# Nanobody design against an arsenate reductase

The target is arsenate reductase (glutaredoxin) from Elizabethkingia sp. JS20170427COW, possibly a single domain of it. The site spans its strand from Glu29 to His32, the flanking loops with Asp27, Lys35 and Glu36, and helices carrying Asp22, Glu41 and Glu42.

Target sequence: MKAQLLHNTRCSKSRAAVEYLDSKKVDFEIIHLLKEPLTLEELRAVVEKLKIKPSELIRKTDALFKDNFAGQNLAEEDYLKIMQENPSLIQRPILVIEDQAEIGRPLENFDRIL

Starting nanobody: DVQLVESGGGVVQPGGSLRLSCVASGYTFSTSSNGWYRQAPGKEREKVAHIRRFGTTYYADSAKGRFTISRDESKNTVYLQMNSLRPEDTAAYYCRAFNGRTEDDYWGQGTLVTVSS

This is the structural model for those sequences.
Amino acid sequence: MKAQLLHNTRCSKSRAAVEYLDSKKVDFEIIHLLKEPLTLEELRAVVEKLKIKPSELIRKTDALFKDNFAGQNLAEEDYLKIMQENPSLIQRPILVIEDQAEIGRPLENFDRIL
Amino acid sequence: DVQLVESGGGVVQPGGSLRLSCVASGYTFSTSSNGWYRQAPGKEREKVAHIRRFGTTYYADSAKGRFTISRDESKNTVYLQMNSLRPEDTAAYYCRAFNGRTEDDYWGQGTLVTVSS
């Protein structure tokens, strides 16, 4: 089973996710959200696999979001574009396996698709 | 020493084809993703295509249907097959290798593609 971990190395939960998957002997690829930004199409696919709305994936507590986008009447497509242009706003870590995905908050959520 | 060496650029007529090669050395080829980027004079560098470690590919809208990225791990080589070339494809083309786990980020020196009649 080939897996992708969407990750930011500055995020402690993302680093913990690497250790978690390594301990379970999962063969996975790490996609660094800031250094290898997702394309809009890749991000749309992730959101579809998570079975959530883009507005549920964006980090609304982040200062960048609060200062620039909070309080606006945004459509879901707008949230997707904001995350594509500002990858730091994407909740992570995310595990993607084939047509399924999970947000690893908490990491045990990954067990749902392992 | 890590090296990414592009080749296969040249001058072609519109509608022609070229295959770019990027031979990698000095790191574990199978652990990275690869991309092709291009930069025309006076323009920003743009991603043309990338291939993830497990083979998933992406193409810029300008490249879809005409360009194909591929890898040959036995030769440590990344390819970009470019068909139906247009004058607007004229640029320096750069190979990139990135390892998501280590954050190693390597670039080649580029190969020039000129599409003109």

All structures and outcomes here are a model's predictions, plausible but untested by experiment. Numbering runs sequentially along each chain, not by an antibody scheme, and CDR1 to CDR3 are the nanobody's binding loops. Each trial alters the nanobody and is compared with the reference, the best design so far.

## Trial 1: F98D and E103K

Problem: What do two changes of charge in CDR3 do?

Solution: They are predicted to diminish binding greatly. In the reference, Phe98 rests against target His32, Lys35 and Glu36, while Glu103 hydrogen-bonds to target Thr9 and His32. The variant has no reliable pose, but Asp98 might repel Glu36.

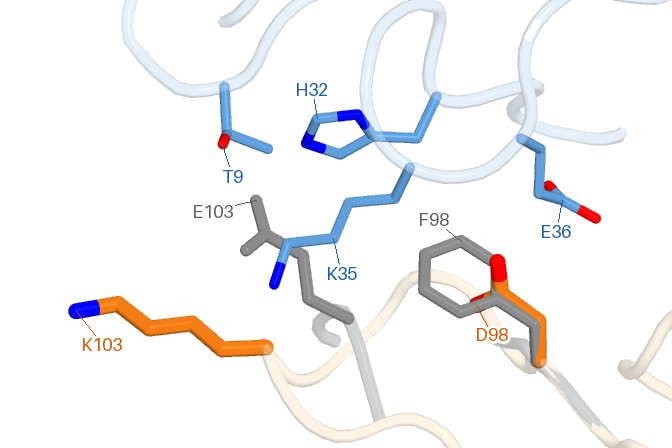
F98D and E103K overlaid on the earlier pose near target Thr9, His32, Lys35 and Glu36, with old side chains gray, new ones orange and target residues blue. Each close-up shows one of several predicted models, with close polar atoms joined by dashes; only those that persist from model to model count as bonds in the text.

## Trial 2: H50N and F98N

Problem: How does asparagine fare in CDR2 and CDR3?

Solution: The predicted effect is negative. The pose is uncertain, though the small amides may replace neither His50's hydrogen bond to target Glu42 nor Phe98's broad packing surface.

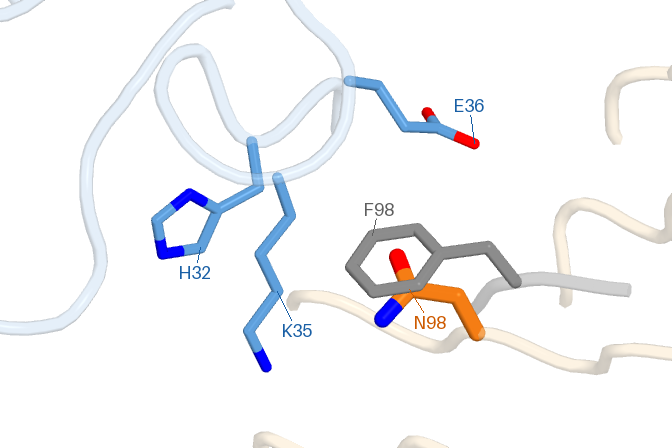
F98N beside target His32, Lys35 and Glu36.

## Trial 3: S33R and F54L

Problem: What follows from arginine in CDR1 and leucine in CDR2?

Solution: Predicted binding diminishes, and no clear pose emerges. Ser33 hydrogen-bonds to target Glu36, where arginine could be too bulky despite its complementary charge. Leucine also removes a ring lying against target Lys2 and Asp27 to Glu29.

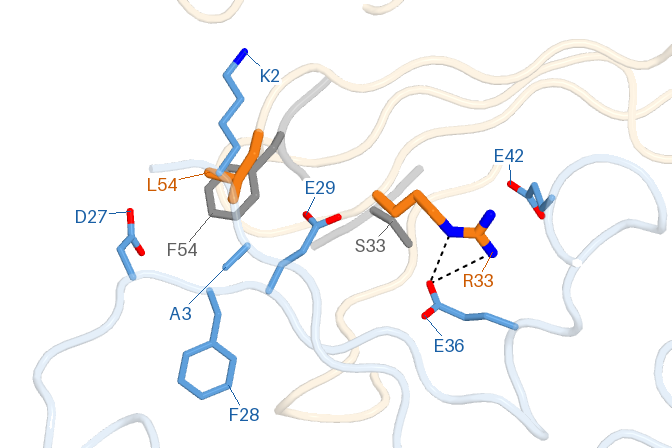
S33R and F54L near target Lys2, Asp27, Phe28, Glu29 and Glu36.

## Trial 4: R52N and R101K

Problem: What happens when arginines in CDR2 and CDR3 are replaced?

Solution: The predicted effect is strongly negative. Arg52 forms salt bridges with target Glu36 and Glu42, and Arg101 with target Asp22. The variant cannot be placed reliably, but neutral asparagine cannot supply Arg52's charge pairing.

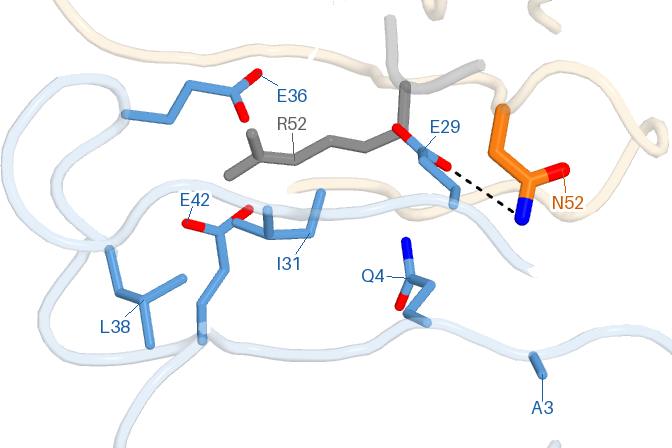
R52N among target Glu29, Ile31, Glu36 and Glu42.

## Trial 5: R52H and Y58L

Problem: How do histidine and leucine suit CDR2?

Solution: The pair is predicted to diminish binding, with the pose unresolved. Tyr58 only grazes target Thr39, so suspicion falls on His52, probably too short and too weakly charged to bridge two glutamates.

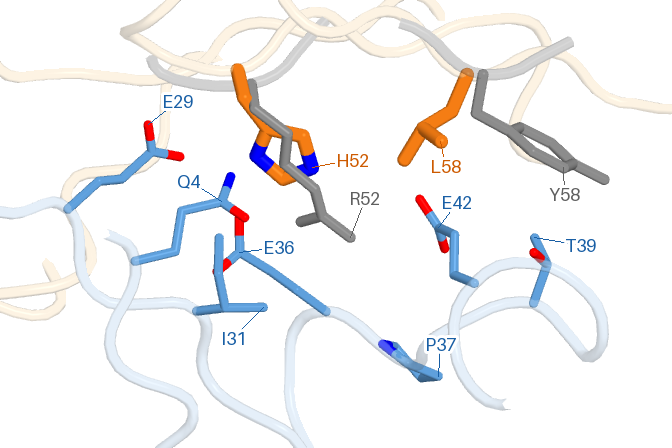
R52H and Y58L near target Glu36, Thr39 and Glu42.

## Trial 6: R53K and F98W

Problem: What do conservative changes in CDR2 and CDR3 bring?

Solution: A negative predicted effect, without a dependable pose. Arg53 pairs with target Asp27 and hydrogen-bonds to the backbone of target Phe28, a double role lysine may struggle to fill. Tryptophan might also crowd its neighbours.

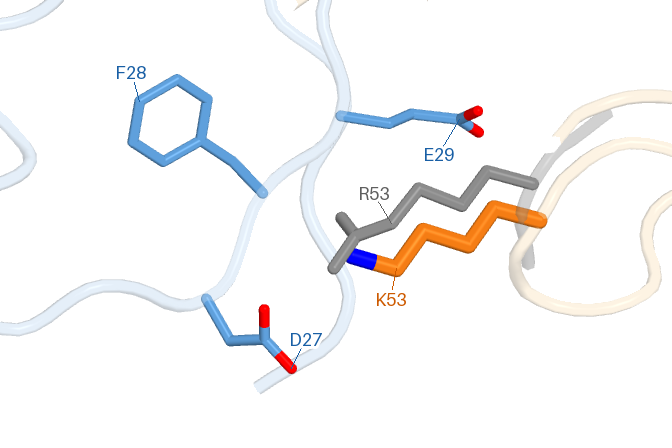
R53K beside target Asp27, Phe28 and Glu29.

## Trial 7: R53E and G100I

Problem: What about a charge reversal in CDR2 with isoleucine in CDR3?

Solution: Binding is predicted to diminish sharply. No firm pose is found, but Glu53 would face the acidic target residues Asp27 and Glu29. Isoleucine adds bulk where Gly100 skims target Ile30, His32 and Glu36.

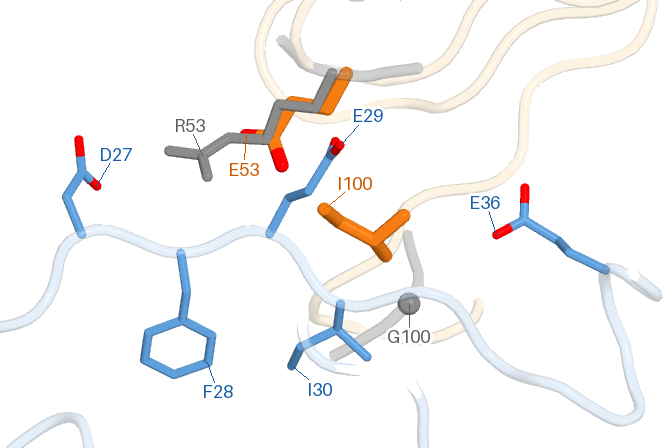
R53E and G100I near target Asp27, Glu29, Ile30 and Glu36.

## Trial 8: T56E and Y58F

Problem: What comes of adding an acid and removing a hydroxyl in CDR2?

Solution: These changes are predicted to boost binding, and both enter the reference. Phe58 packs against target Glu42, whereas Tyr58 merely brushed Thr39. Glu56, like the threonine before it, hardly reaches target Gln4. The ring's closer fit may explain the gain, although Phe54 loses contact with target Asp27.

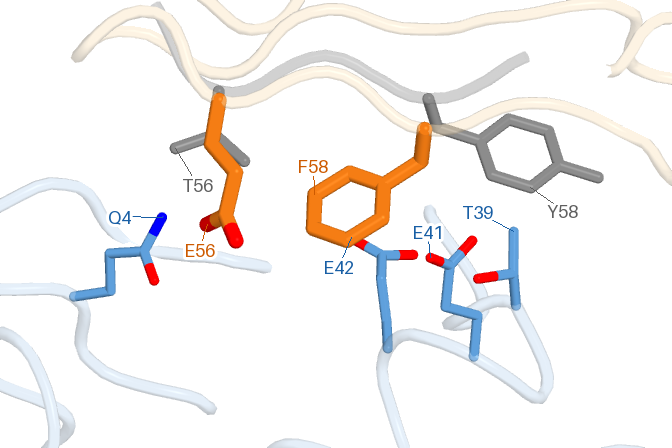
T56E and Y58F near target Gln4, Thr39, Glu41 and Glu42.

## Trial 9: F54M and R101Y

Problem: How do methionine in CDR2 and tyrosine in CDR3 compare?

Solution: Their predicted effect is negative. Met54 keeps the old packing, adding contact with target Asp27 and a backbone hydrogen bond to Glu29. Tyr101 rests on target Val18 and Ile30 but gives up the Asp22 salt bridge, which may matter more. Framework Lys47 also loses its hydrogen bond to the backbone of target Pro37.

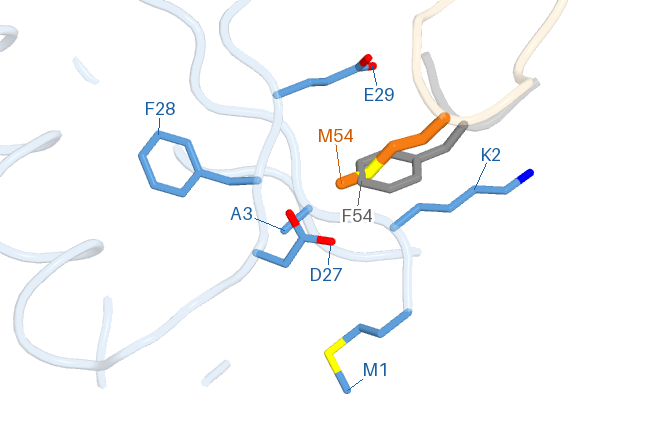
F54M beside target Lys2, Asp27, Phe28 and Glu29.

## Trial 10: F54S and F58L

Problem: What happens when two CDR2 rings are replaced?

Solution: Modelled binding diminishes. Leu58 still packs on target Glu42, but Ser54 abandons target Lys2 and Phe28. The loop seems to loosen: His50 loses its hydrogen bond to target Glu42, and Arg53 its salt bridge to Asp27.

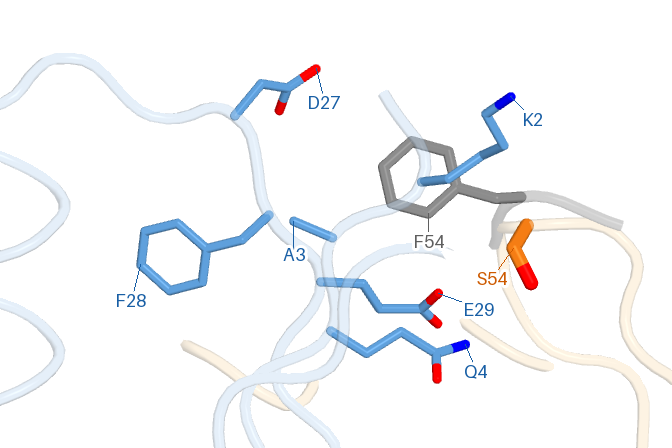
F54S near target Lys2, Gln4, Phe28 and Glu29.

## Trial 11: F98H and G100H

Problem: How does CDR3 respond to two histidines?

Solution: The predicted effect is strongly negative, and the pose is indeterminate. His98 offers less nonpolar surface than phenylalanine, and His100 may not fit where glycine approaches target Ile30.

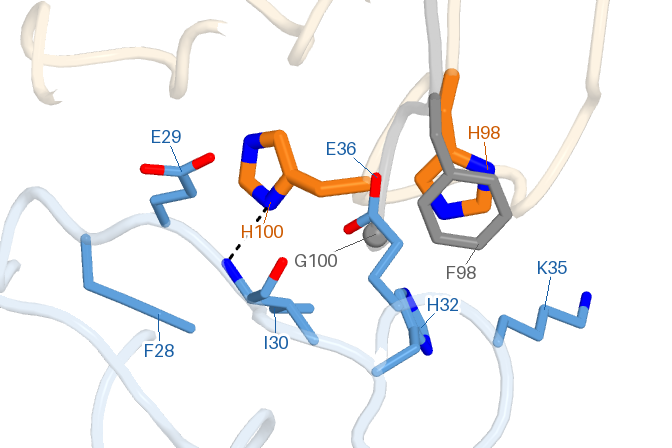
F98H and G100H near target Ile30, His32, Lys35 and Glu36.

## Trial 12: S33L and G100V

Problem: What do branched nonpolar residues do in CDR1 and CDR3?

Solution: They are predicted to diminish binding markedly, leaving no trustworthy pose. Leucine cannot make Ser33's side-chain hydrogen bond to target Glu36, and valine may obstruct the approach to target Ile30.

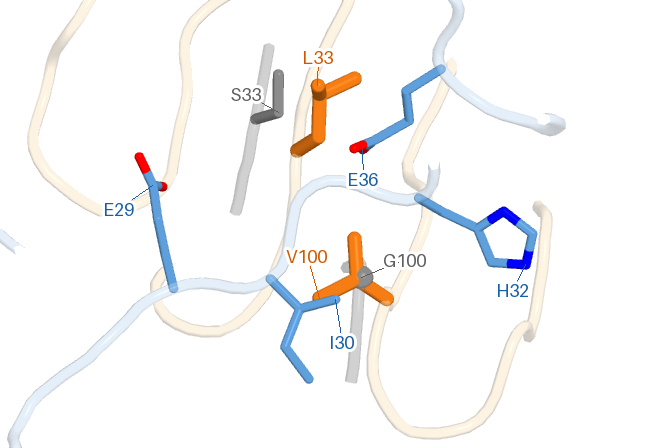
S33L and G100V near target Glu29, Ile30, His32 and Glu36.

## Trial 13: Y59Q and F98R

Problem: What if aromatics in CDR2 and CDR3 become glutamine and arginine?

Solution: The predicted effect is positive, and the reference takes both changes. Arg98 gives up packing on target His32 but keeps Lys35 and Glu36, forming a salt bridge with the latter. Gln59 hydrogen-bonds through its backbone to target Glu41, where tyrosine had no steady contact. Together these apparently outweigh the lost hydrogen bonds from Ser33 to target Glu36 and from Glu103 to target Thr9.

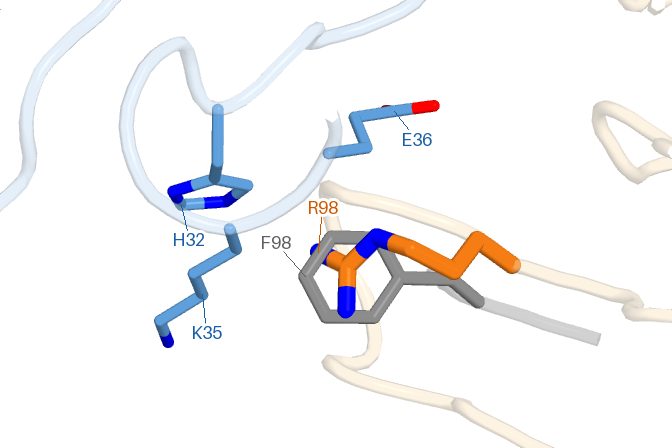
F98R beside target His32, Lys35 and Glu36.

## Trial 14: R101Q and E103Q

Problem: What follows from neutralizing two CDR3 charges?

Solution: Predicted binding diminishes steeply. In the reference, Arg101 pairs with target Asp22 and Glu103 with target Lys35. The new pose is uncertain, but glutamine can form neither salt bridge.

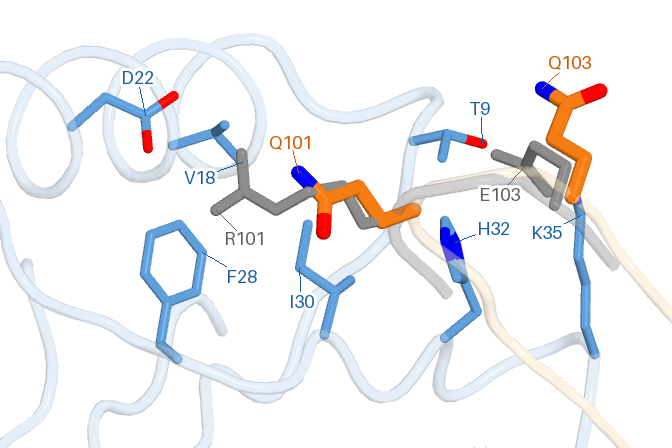
R101Q and E103Q overlaid on the earlier pose near target Asp22, Phe28, Ile30 and Lys35.

## Trial 15: F29L and F54E

Problem: How do leucine in CDR1 and glutamate in CDR2 fare?

Solution: They are predicted to boost binding greatly, and both carry forward. Nanobody position 29 has no steady contact before or after. Glu54 packs on target Lys2, as phenylalanine did, yet sits near the like-charged Asp27. Ser33 gains a backbone hydrogen bond to target Glu29. These contacts do not readily explain so large a gain.

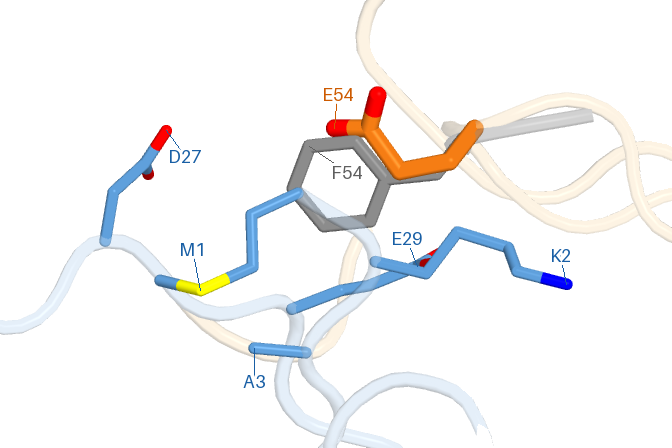
F54E near target Lys2, Asp27 and Glu29.

## Trial 16: E56Q and G100Q

Problem: What does glutamine do at these CDR2 and CDR3 positions?

Solution: The predicted effect is strongly negative. Gln56 gains a hydrogen bond to target Lys49, and Gln100 bonds to target His32 and Glu36. However, Gly100's backbone-to-backbone hydrogen bond with target Ile30 disappears, as does Arg96's bond to the backbone of target Lys35. Close backbone pairing may be worth more than the added contacts.

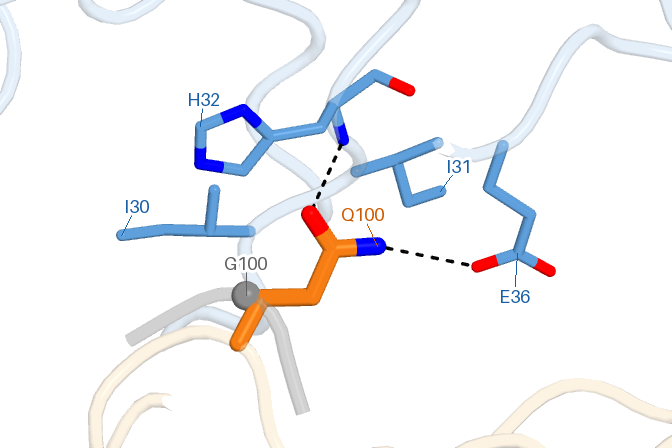
G100Q beside target Ile30, Ile31, His32 and Glu36.

## Trial 17: S32R and R53D

Problem: What about arginine in CDR1 with aspartate in CDR2?

Solution: A large drop in binding is predicted, with no convincing pose. Ser32 scarcely meets target Glu29. Asp53 probably turns the salt bridge with target Asp27 into repulsion.

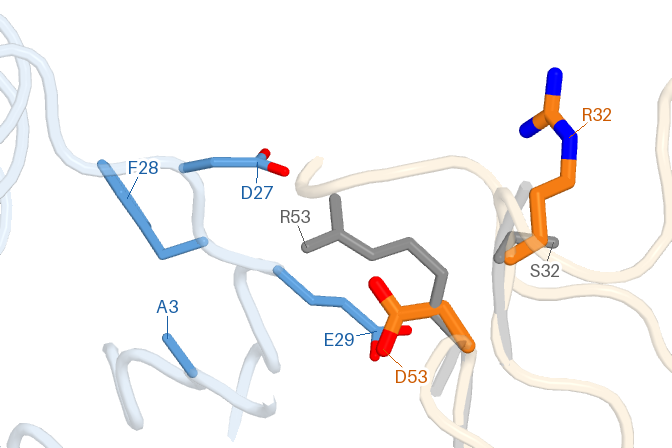
S32R and R53D overlaid on the earlier pose near target Asp27, Phe28 and Glu29.

## The final design

The best design comes from trial 15 and carries F29L, F54E, T56E, Y58F, Y59Q and F98R. Its modelled interface is confident, and its predicted binding is far stronger than the start's.

Final sequence: DVQLVESGGGVVQPGGSLRLSCVASGYTLSTSSNGWYRQAPGKEREKVAHIRREGETFQADSAKGRFTISRDESKNTVYLQMNSLRPEDTAAYYCRARNGRTEDDYWGQGTLVTVSS

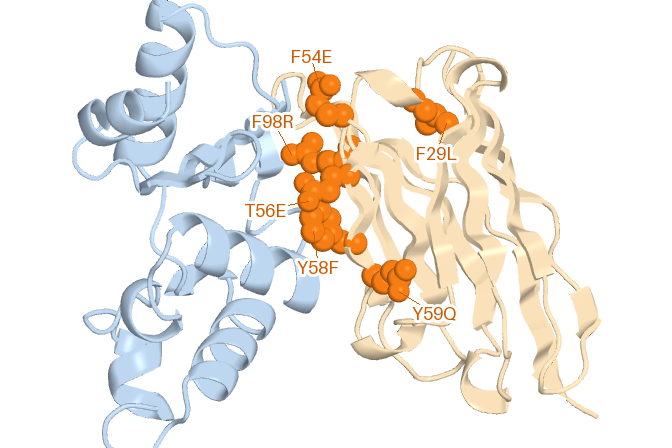
The final complex, with the target pale blue, the nanobody pale orange and side chains that differ from the start as orange spheres.

## What this target wants

The predictions favor nanobody arginines facing the target's acids: Arg52 at Glu36 and Glu42, Arg53 at Asp27, Arg98 at Glu36, and Arg101 at Asp22. Nanobody Glu103 complements target Lys35, and His50 hydrogen-bonds to target Glu42.

They also favor small residues along the target's strand, with Ser33 at Glu29 and Gly100 pairing with Ile30, and a ring at position 58 against target Glu41 and Glu42. Leu29, Glu54, Glu56 and Gln59 belong to favored pairs, though no single change is tested alone.

The predictions argue against acids at nanobody positions 53 and 98, replacing Arg52, Arg53, Arg101 or Glu103, and adding bulk at 33 or 100.